# Side-chain substitutions in a minibinder against a DUF86 protein

The site on this DUF86 domain-containing protein from Candidatus Berkelbacteria posed a mixed chemical problem. Long, flexible lysines and arginines lay among acidic residues, exposed backbone and small nonpolar patches, so a binder had to accommodate charge, hydrogen bonding and shape together. All structures and binding outcomes here were computed, not measured.

Target sequence: MKKNDVIFLEDIIEAVEKIEKFCRGFNSRKFYNNDLIQSAVIRQFEILGEAINHLSSEIKEKHSGINWARAVSFRNILIHGYKEIDYQIVWKTVKTDLPTLKSQVKQILTK

Starting binder, 86 residues: EPYPSPENMTEEDKEEVLSLARKILEKHINAKSLEEVEALTVKNANVLSAAKDIQIYHSKKGRKEKAEAILDLLDDFDEVYNEKAQ

Predicted starting complex, target first:
Amino acid sequence: MKKNDVIFLEDIIEAVEKIEKFCRGFNSRKFYNNDLIQSAVIRQFEILGEAINHLSSEIKEKHSGINWARAVSFRNILIHGYKEIDYQIVWKTVKTDLPTLKSQVKQILTK
Amino acid sequence: EPYPSPENMTEEDKEEVLSLARKILEKHINAKSLEEVEALTVKNANVLSAAKDIQIYHSKKGRKEKAEAILDLLDDFDEVYNEKAQ
Repeated sequence: MKKNDVIFLEDIIEAVEKIEKFCRGFNSRKFYNNDLIQSAVIRQFEILGEAINHLSSEIKEKHSGINWARAVSFRNILIHGYKEIDYQIVWKTVKTDLPTLKSQVKQILTK
Repeated sequence: EPYPSPENMTEEDKEEVLSLARKILEKHINAKSLEEVEALTVKNANVLSAAKDIQIYHSKKGRKEKAEAILDLLDDFDEVYNEKAQ
């Protein structure tokens, strides 16, 4: 594993953990009505995607069970139409995709 | 394995996913820690993702009663998570 890969894997975990912190105590209805938290979450998805883009092809091939392409595209999935974000899809991603990604990335770092 | 998009599922398939989600909710309720809830979420990610897709599908179709019933189920998951996270 290249030295820079560890940094970017840790950045992925940090972005996910920040999203979890921002969303603490929320359900979908509360999230949909809070534009400050929405903006903070979207920023972390951008950071997350950039960290994945910086990972070496070697680490991505070694851990091809992780859908890196889908994870990079979380930012793109969140954009729906001209300048409009679908916050139902954002909440879904937060609650169902991020826990799996976090678990998978943590396993890379502990092996 | 991921479930198909809701437009490619029968109504019976959708109801089966929701039934599984309700059984998974019982396991989340009985979990003893946030760590256990997170592990259950990872283990059951495909069913939970499919349940959320079905909720959004009905919402976009204007089926308010169905969409709201599923949203209530999904909010129960969030409530359990929030309770264990305290």

The binder's second helix lay along the target from Asp86 to Thr100, while its third helix met the target's Gly25 to Arg29, along with Trp91 and Lys95. Each mutant was made from, and compared with, the best design so far, called the incumbent.

## V42Y

Per the model, V42Y probably impaired recognition of the target severely. Val42, in the binder's second helix, had rested against the target's Pro99 and Thr100. With tyrosine there, the binder could not be placed reliably. A phenol ring may have needed more room than this small patch offered, and valine stayed.

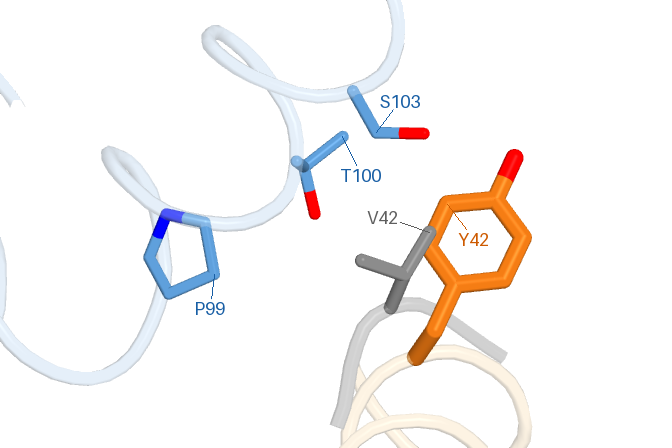
V42Y near the target's Pro99, Thr100 and Ser103, with the old side chain in gray, the new one in orange and target residues in blue. These views use one predicted model apiece and draw its polar contacts as dashes; some don't hold up in repeat predictions, and the text doesn't count them.

## N82S

N82S rendered the binder far less sticky in the prediction. Asn82, in the third helix, had hydrogen-bonded to the backbone of the target's Gly25 and Phe26 and sat against Gly25. Serine only grazed the glycine. Its short hydroxyl side chain apparently could not span the gap that the amide had bridged, and the substitution was dropped.

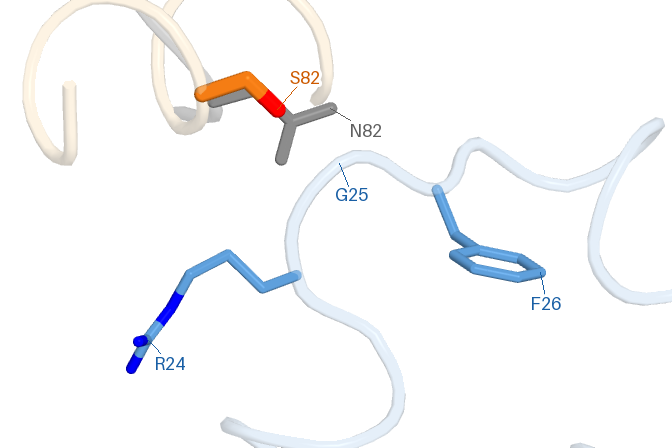
N82S beside the target's Arg24, Gly25 and Phe26.

## K60R

What K60R did was boost predicted binding. At this second-helix position, lysine and arginine both formed a salt bridge with the target's Asp86, so the contacts alone did not explain the gain. Arginine's broad guanidinium group may have met the carboxylate with better geometry. This mutant became the incumbent.

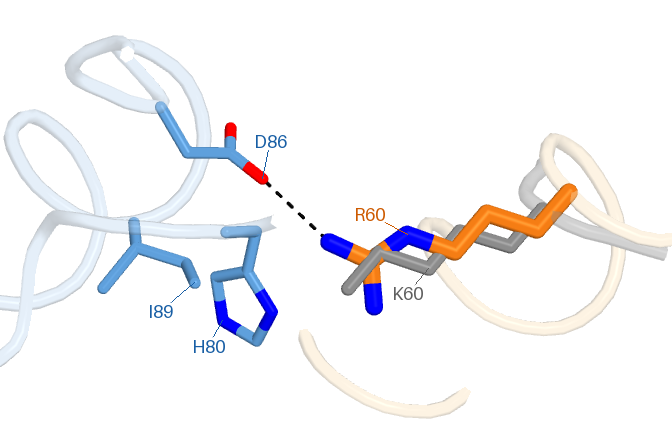
K60R with the target's His80, Asp86 and Ile89.

## K52L and N82Y

The thing to know about K52L with N82Y is that the pair weakened the modelled interaction. Lys52, in the second helix, had hydrogen-bonded to the target's Tyr32 and leaned on Lys92; leucine kept only the latter contact. Tyr82 lay against the target's Arg24 and Gly25 without asparagine's backbone hydrogen bonds.

Elsewhere, the binder's Ser49 gained contact with Thr96, but its Asp75 lost a hydrogen bond to Ser28 and its Asp78 let go of Trp91. Lost polar contacts plausibly accounted for the decline, though neither substitution could be blamed individually. Both were discarded.

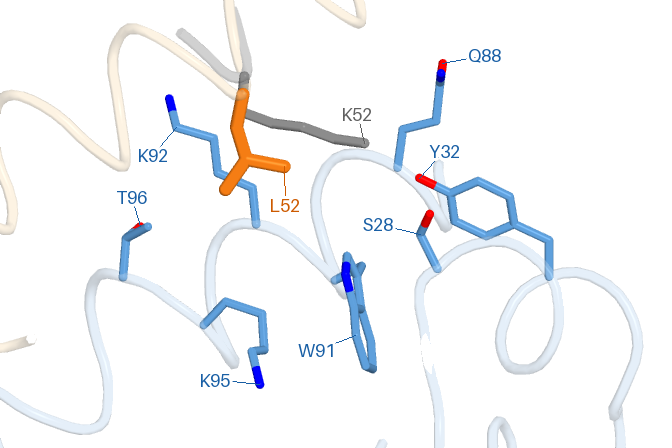
K52L among target residues including Tyr32, Gln88, Trp91 and Lys92.

## D53E

D53E sharply impaired predicted binding. Asp53, in the second helix, had formed a salt bridge with the target's Lys92. Glutamate kept that bridge and also pressed against the lysine, so the contacts offered no explanation for so large a loss. Aspartate was retained.

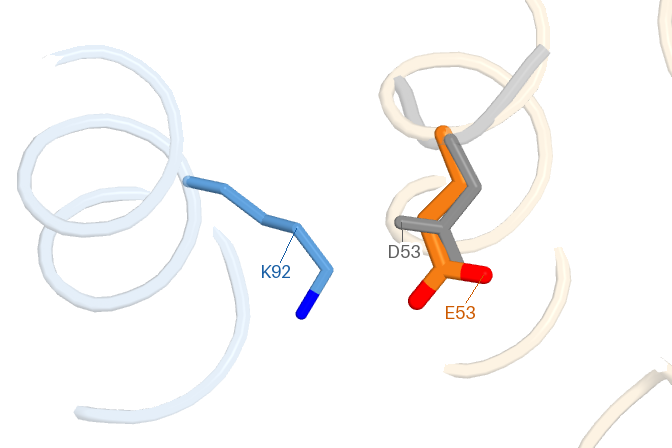
D53E facing the target's Lys92.

## D75Y

According to the model, D75Y probably did heavy damage to recognition. From the third helix, Asp75 had nestled against the target's Asn27, hydrogen-bonded to Ser28 and paired with Arg29. The mutant yielded no dependable bound structure and was set aside. Tyrosine removed the charge and added bulk, either of which could have disrupted this compact polar arrangement.

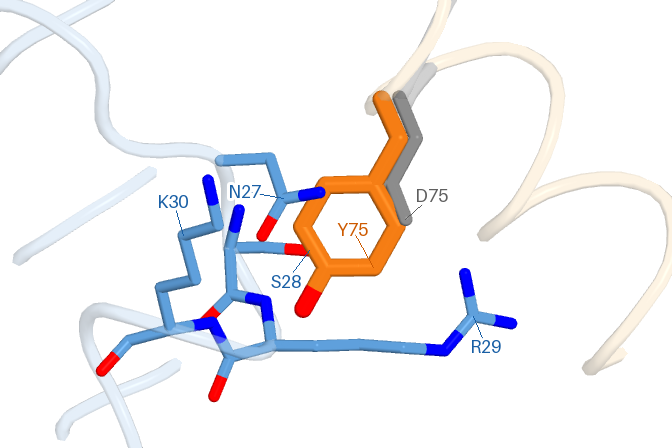
D75Y, laid onto the earlier design's pose, with the target's Asn27, Ser28, Arg29 and Lys30.

## V42L

V42L left the binder much less sticky by computation. Leucine kept valine's contacts with the target's Pro99 and Thr100 and reached Ser103, while the binder's Asp75 and Glu79 gained hydrogen bonds to the Ser28 backbone and Asn27, respectively. However, the binder's Thr41 came away from Pro99, and its Glu38 lost both a salt bridge to Lys102 and a like-charge approach to Glu20.

The larger side chain may have levered this end of the helix out of place, consistent with the tyrosine result. Valine again stayed.

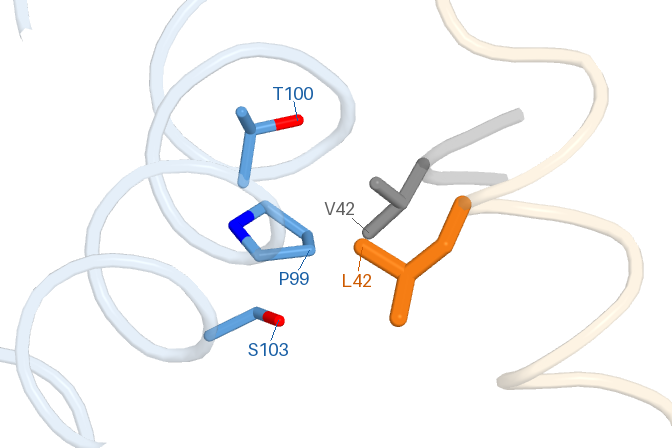
V42L against the target's Pro99, Thr100 and Ser103.

## R60E and E68A

Together, R60E and E68A greatly reduced predicted binding. The binder's Arg60 had paired with the target's Asp86, and Glu68, in its third helix, with the target's Arg29. No reliable complex emerged for the mutant. Glutamate at 60 would have set acid against acid, while alanine at 68 could form no salt bridge. Their separate costs were unknown, and neither was kept.

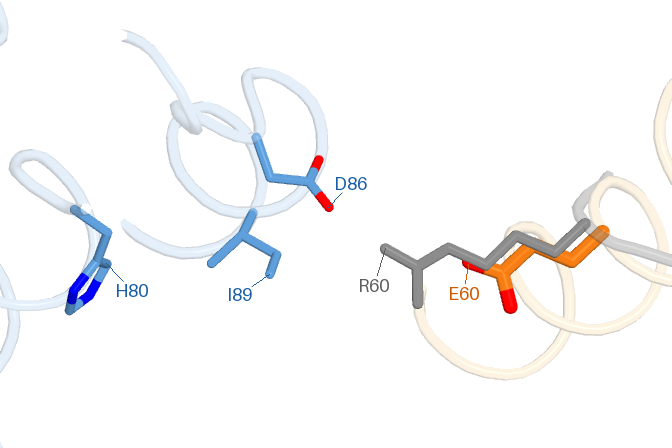
R60E near the target's His80, Asp86 and Ile89.

## D75E

D75E weakened the computed interaction by a wide margin. Glutamate preserved aspartate's contacts with the target's Asn27, Ser28 and Arg29, and added packing and a backbone hydrogen bond at Arg29. The binder's Glu79 also gained a hydrogen bond to Asn27. Across the interface, though, its Glu38 lost the bridge to Lys102 and its Val42 lost touch with Thr100.

The extra methylene may have shifted the whole binder. With both glutamate and tyrosine faring badly, the position seemed to need a short side chain, and Asp75 remained.

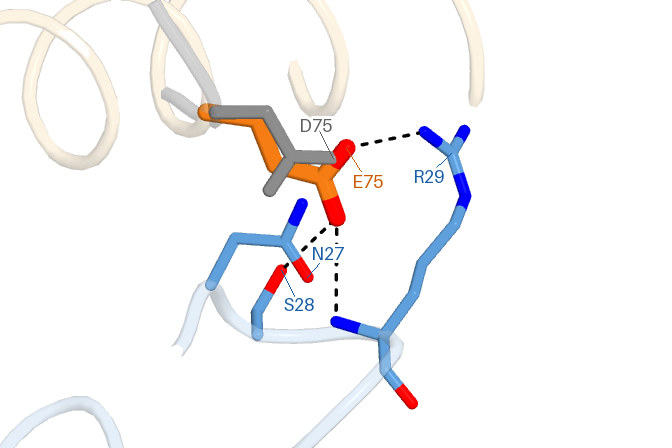
D75E alongside the target's Asn27, Ser28 and Arg29.

## T41W and V42N

T41W with V42N severely impaired binding in the model. These second-helix neighbours had shared the target's Pro99, with Val42 also covering Thr100, and the mutant had no trustworthy placement. Tryptophan might have crowded the proline, or asparagine's polar amide might have suited its nonpolar ring poorly. The pairing could not distinguish these possibilities, and the incumbent stood.

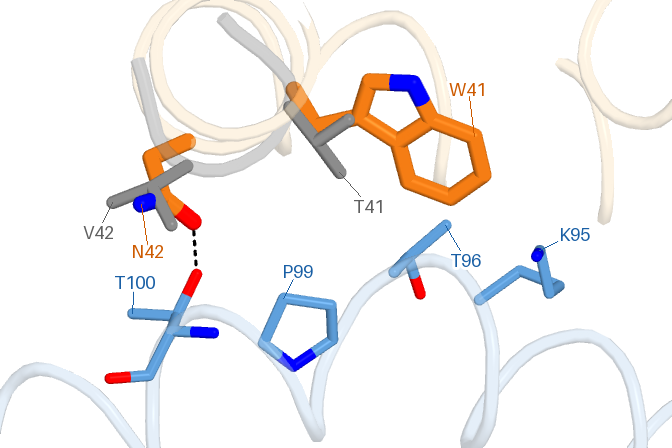
T41W and V42N with the target's Lys95, Thr96, Pro99 and Thr100.

## S59T

Per the model, S59T probably enhanced recognition. Ser59, in the second helix, had made no consistent contact with the target, whereas threonine brushed Gln88. The binder's Asp75 meanwhile lost its hydrogen bond to Ser28. The added methyl may have filled a little space at the interface edge, but so light a contact hardly explained the gain. The mutant became the incumbent, carrying Thr59 and Arg60.

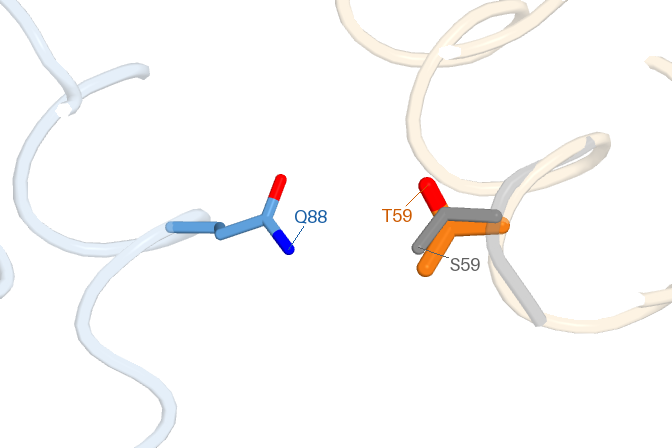
S59T next to the target's Gln88.

## A45Y

A45Y made the binder far less sticky in the prediction. Ala45, in the second helix, had only skimmed the target's Thr96 and Thr100. Tyrosine lay against Thr96 and Asp97 and hydrogen-bonded to the latter. These contacts looked favorable and did not account for the loss. The incumbent kept alanine.

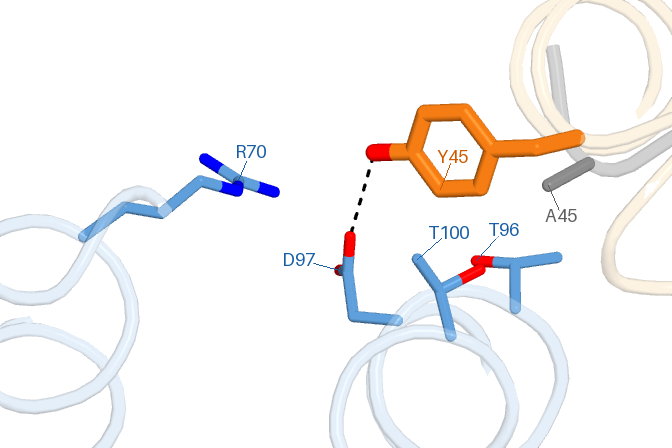
A45Y with the target's Arg70, Thr96, Asp97 and Thr100.

## Y81K

What Y81K did was cut predicted binding steeply. Tyr81, in the third helix, had made only glancing contact with the target's Glu20 and Lys95, yet the lysine mutant could not be positioned with confidence. A new positive charge near Lys95 may have been unwelcome, or the ring may have supported the binder's own fold. Tyrosine was retained.

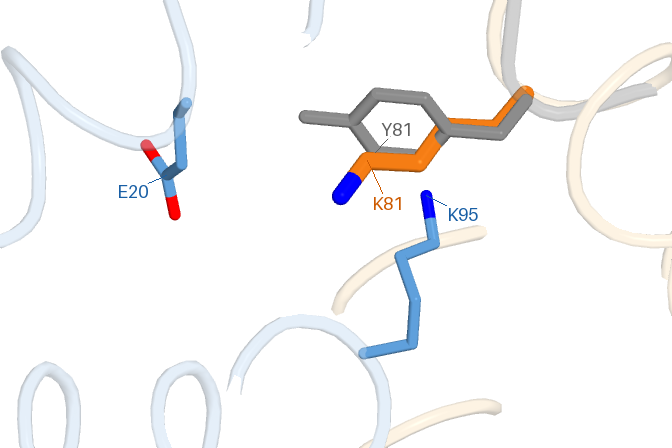
Y81K, laid onto the earlier design's pose, near the target's Glu20 and Lys95.

## A45Y and K52Y

A45Y combined with K52Y strengthened the modelled interaction. In place of alanine's faint contacts, Tyr45 again met the target's Thr96 and hydrogen-bonded to Asp97. The binder's Lys52 had, in this incumbent, hydrogen-bonded to Gln88 and rested on Gln88 and Lys92. Tyr52 instead spread across Trp91, Lys92, Lys95 and Thr96. The binder's Ile56 also gained contact with Ile89, its Thr59 settled against Gln88, and its Asp75 recovered the hydrogen bond to Ser28.

Since A45Y alone had fared badly on the same incumbent, K52Y made the difference in that background. Its ring plausibly suited the tryptophan and the hydrocarbon stems of the lysines, while removing a positive charge from their midst. K52Y was never tried alone, so whether Tyr45 helped or was merely tolerated remained unknown. Both passed into the new incumbent.

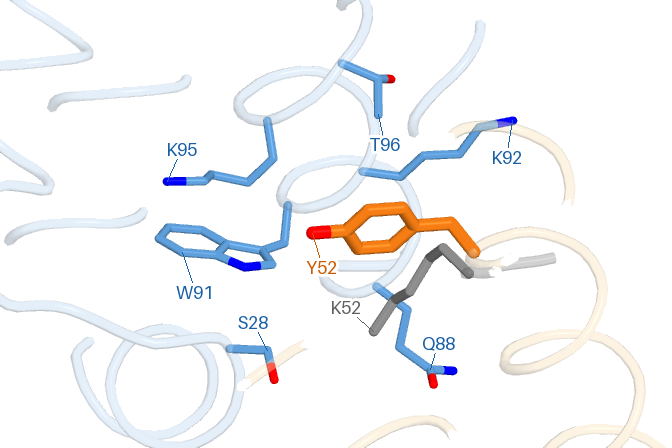
K52Y among target residues including Trp91, Lys92, Lys95 and Thr96.

## Q86P

Q86P did not appreciably move predicted binding. The binder's C-terminal Gln86, outside the helices, had no lasting contact with the target. With proline there, its backbone hydrogen-bonded to the target's Arg24. A bond at an exposed chain end may have been worth little, and the incumbent was unchanged.

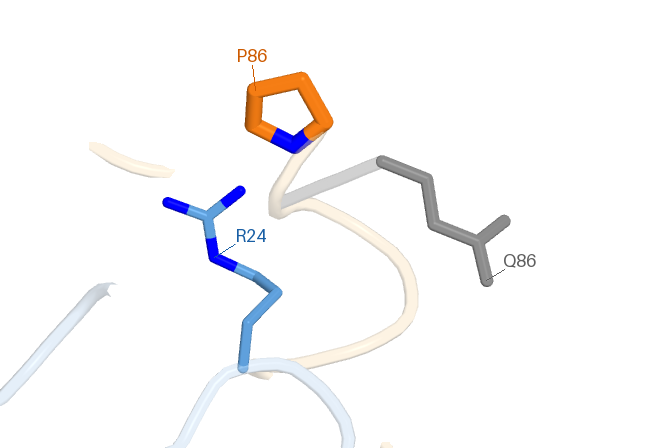
Q86P near the target's Arg24.

## S49D and D53Q

In the model, S49D with D53Q probably left recognition intact. Ser49, in the second helix, had hydrogen-bonded to the target's Lys92. Asp49 formed a salt bridge with that lysine but also sat near the target's like-charged Asp97, while Gln53 gave up aspartate's bridge and simply lay against Lys92. The bridge had in effect moved one helical turn, and gains and losses may have cancelled. Neither substitution was adopted.

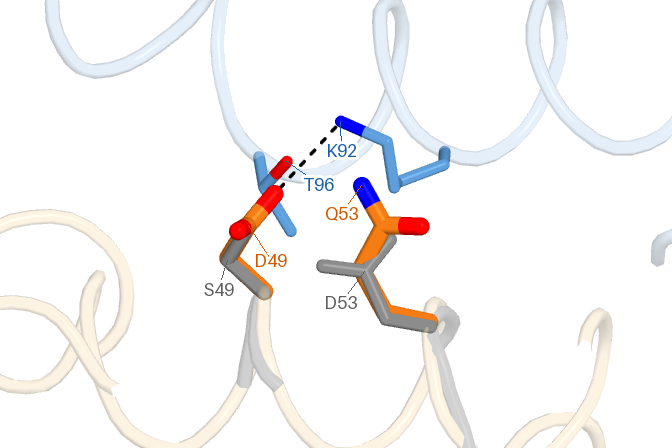
S49D and D53Q with the target's Lys92 and Thr96.

## D53N

D53N rendered the binder about as sticky as before in the prediction. Asparagine traded the salt bridge to the target's Lys92 for a hydrogen bond and close packing, suggesting that charge at 53 was dispensable in this background. Length alone did not explain the earlier glutamate result either, since the similarly long glutamine had been tolerated alongside S49D in a later incumbent. Asp53 stayed.

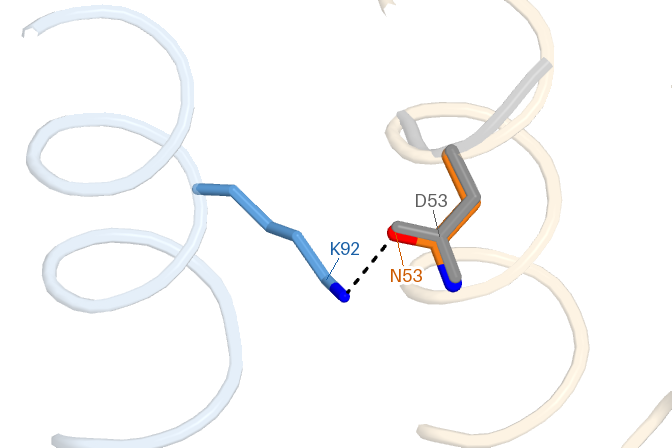
D53N facing the target's Lys92.

## The resulting design and what the target favored

The best design carried A45Y, K52Y, S59T and K60R. It had a confidently modelled interface and was predicted to bind far better than the starting binder.

Final binder: EPYPSPENMTEEDKEEVLSLARKILEKHINAKSLEEVEALTVKNYNVLSAAYDIQIYHTRKGRKEKAEAILDLLDDFDEVYNEKAQ

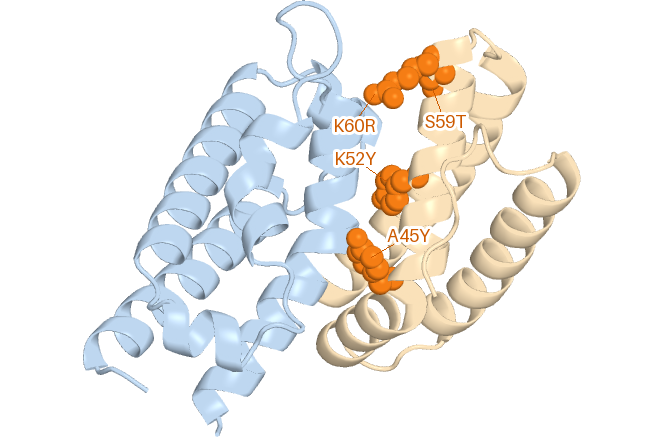
The whole final complex, with the target in pale blue, the binder in pale orange and the side chains that differ from the start as orange spheres.

On the binder's second helix, the predictions favored compact, nonpolar Val42 beside Thr41 at the target's Pro99, and aromatic Tyr52 over the target's Trp91, Lys92, Lys95 and Thr96. Tyr45 reached the target's Asp97 but was favored only in company with Tyr52. The target's Lys92 accepted either acidic or neutral polar partners at binder positions 49 and 53. Further along, the preferred residues were Thr59, which ended up hydrogen-bonded to the target's Gln88, and positively charged Arg60, which engaged Asp86 and His80.

On the third helix, the predictions favored short, acidic Asp75 at the target's Ser28 and Arg29, Asn82's amide against the Gly25 and Phe26 backbone, and tyrosine over lysine at 81. The binder's Glu68 and Asp72 also paired with Arg29, and its Asp78 with Lys95, although none of these was tested alone.

The predictions argued against enlarging binder residues 42 or 75, shortening 82 to serine, using glutamate at 53, or removing the salt bridges at 60 and 68 together. Added local contacts were a poor guide, since several mutants gained them and still lost predicted binding. The designs that advanced kept the polar anchors on both helices while refining the side chains on the second.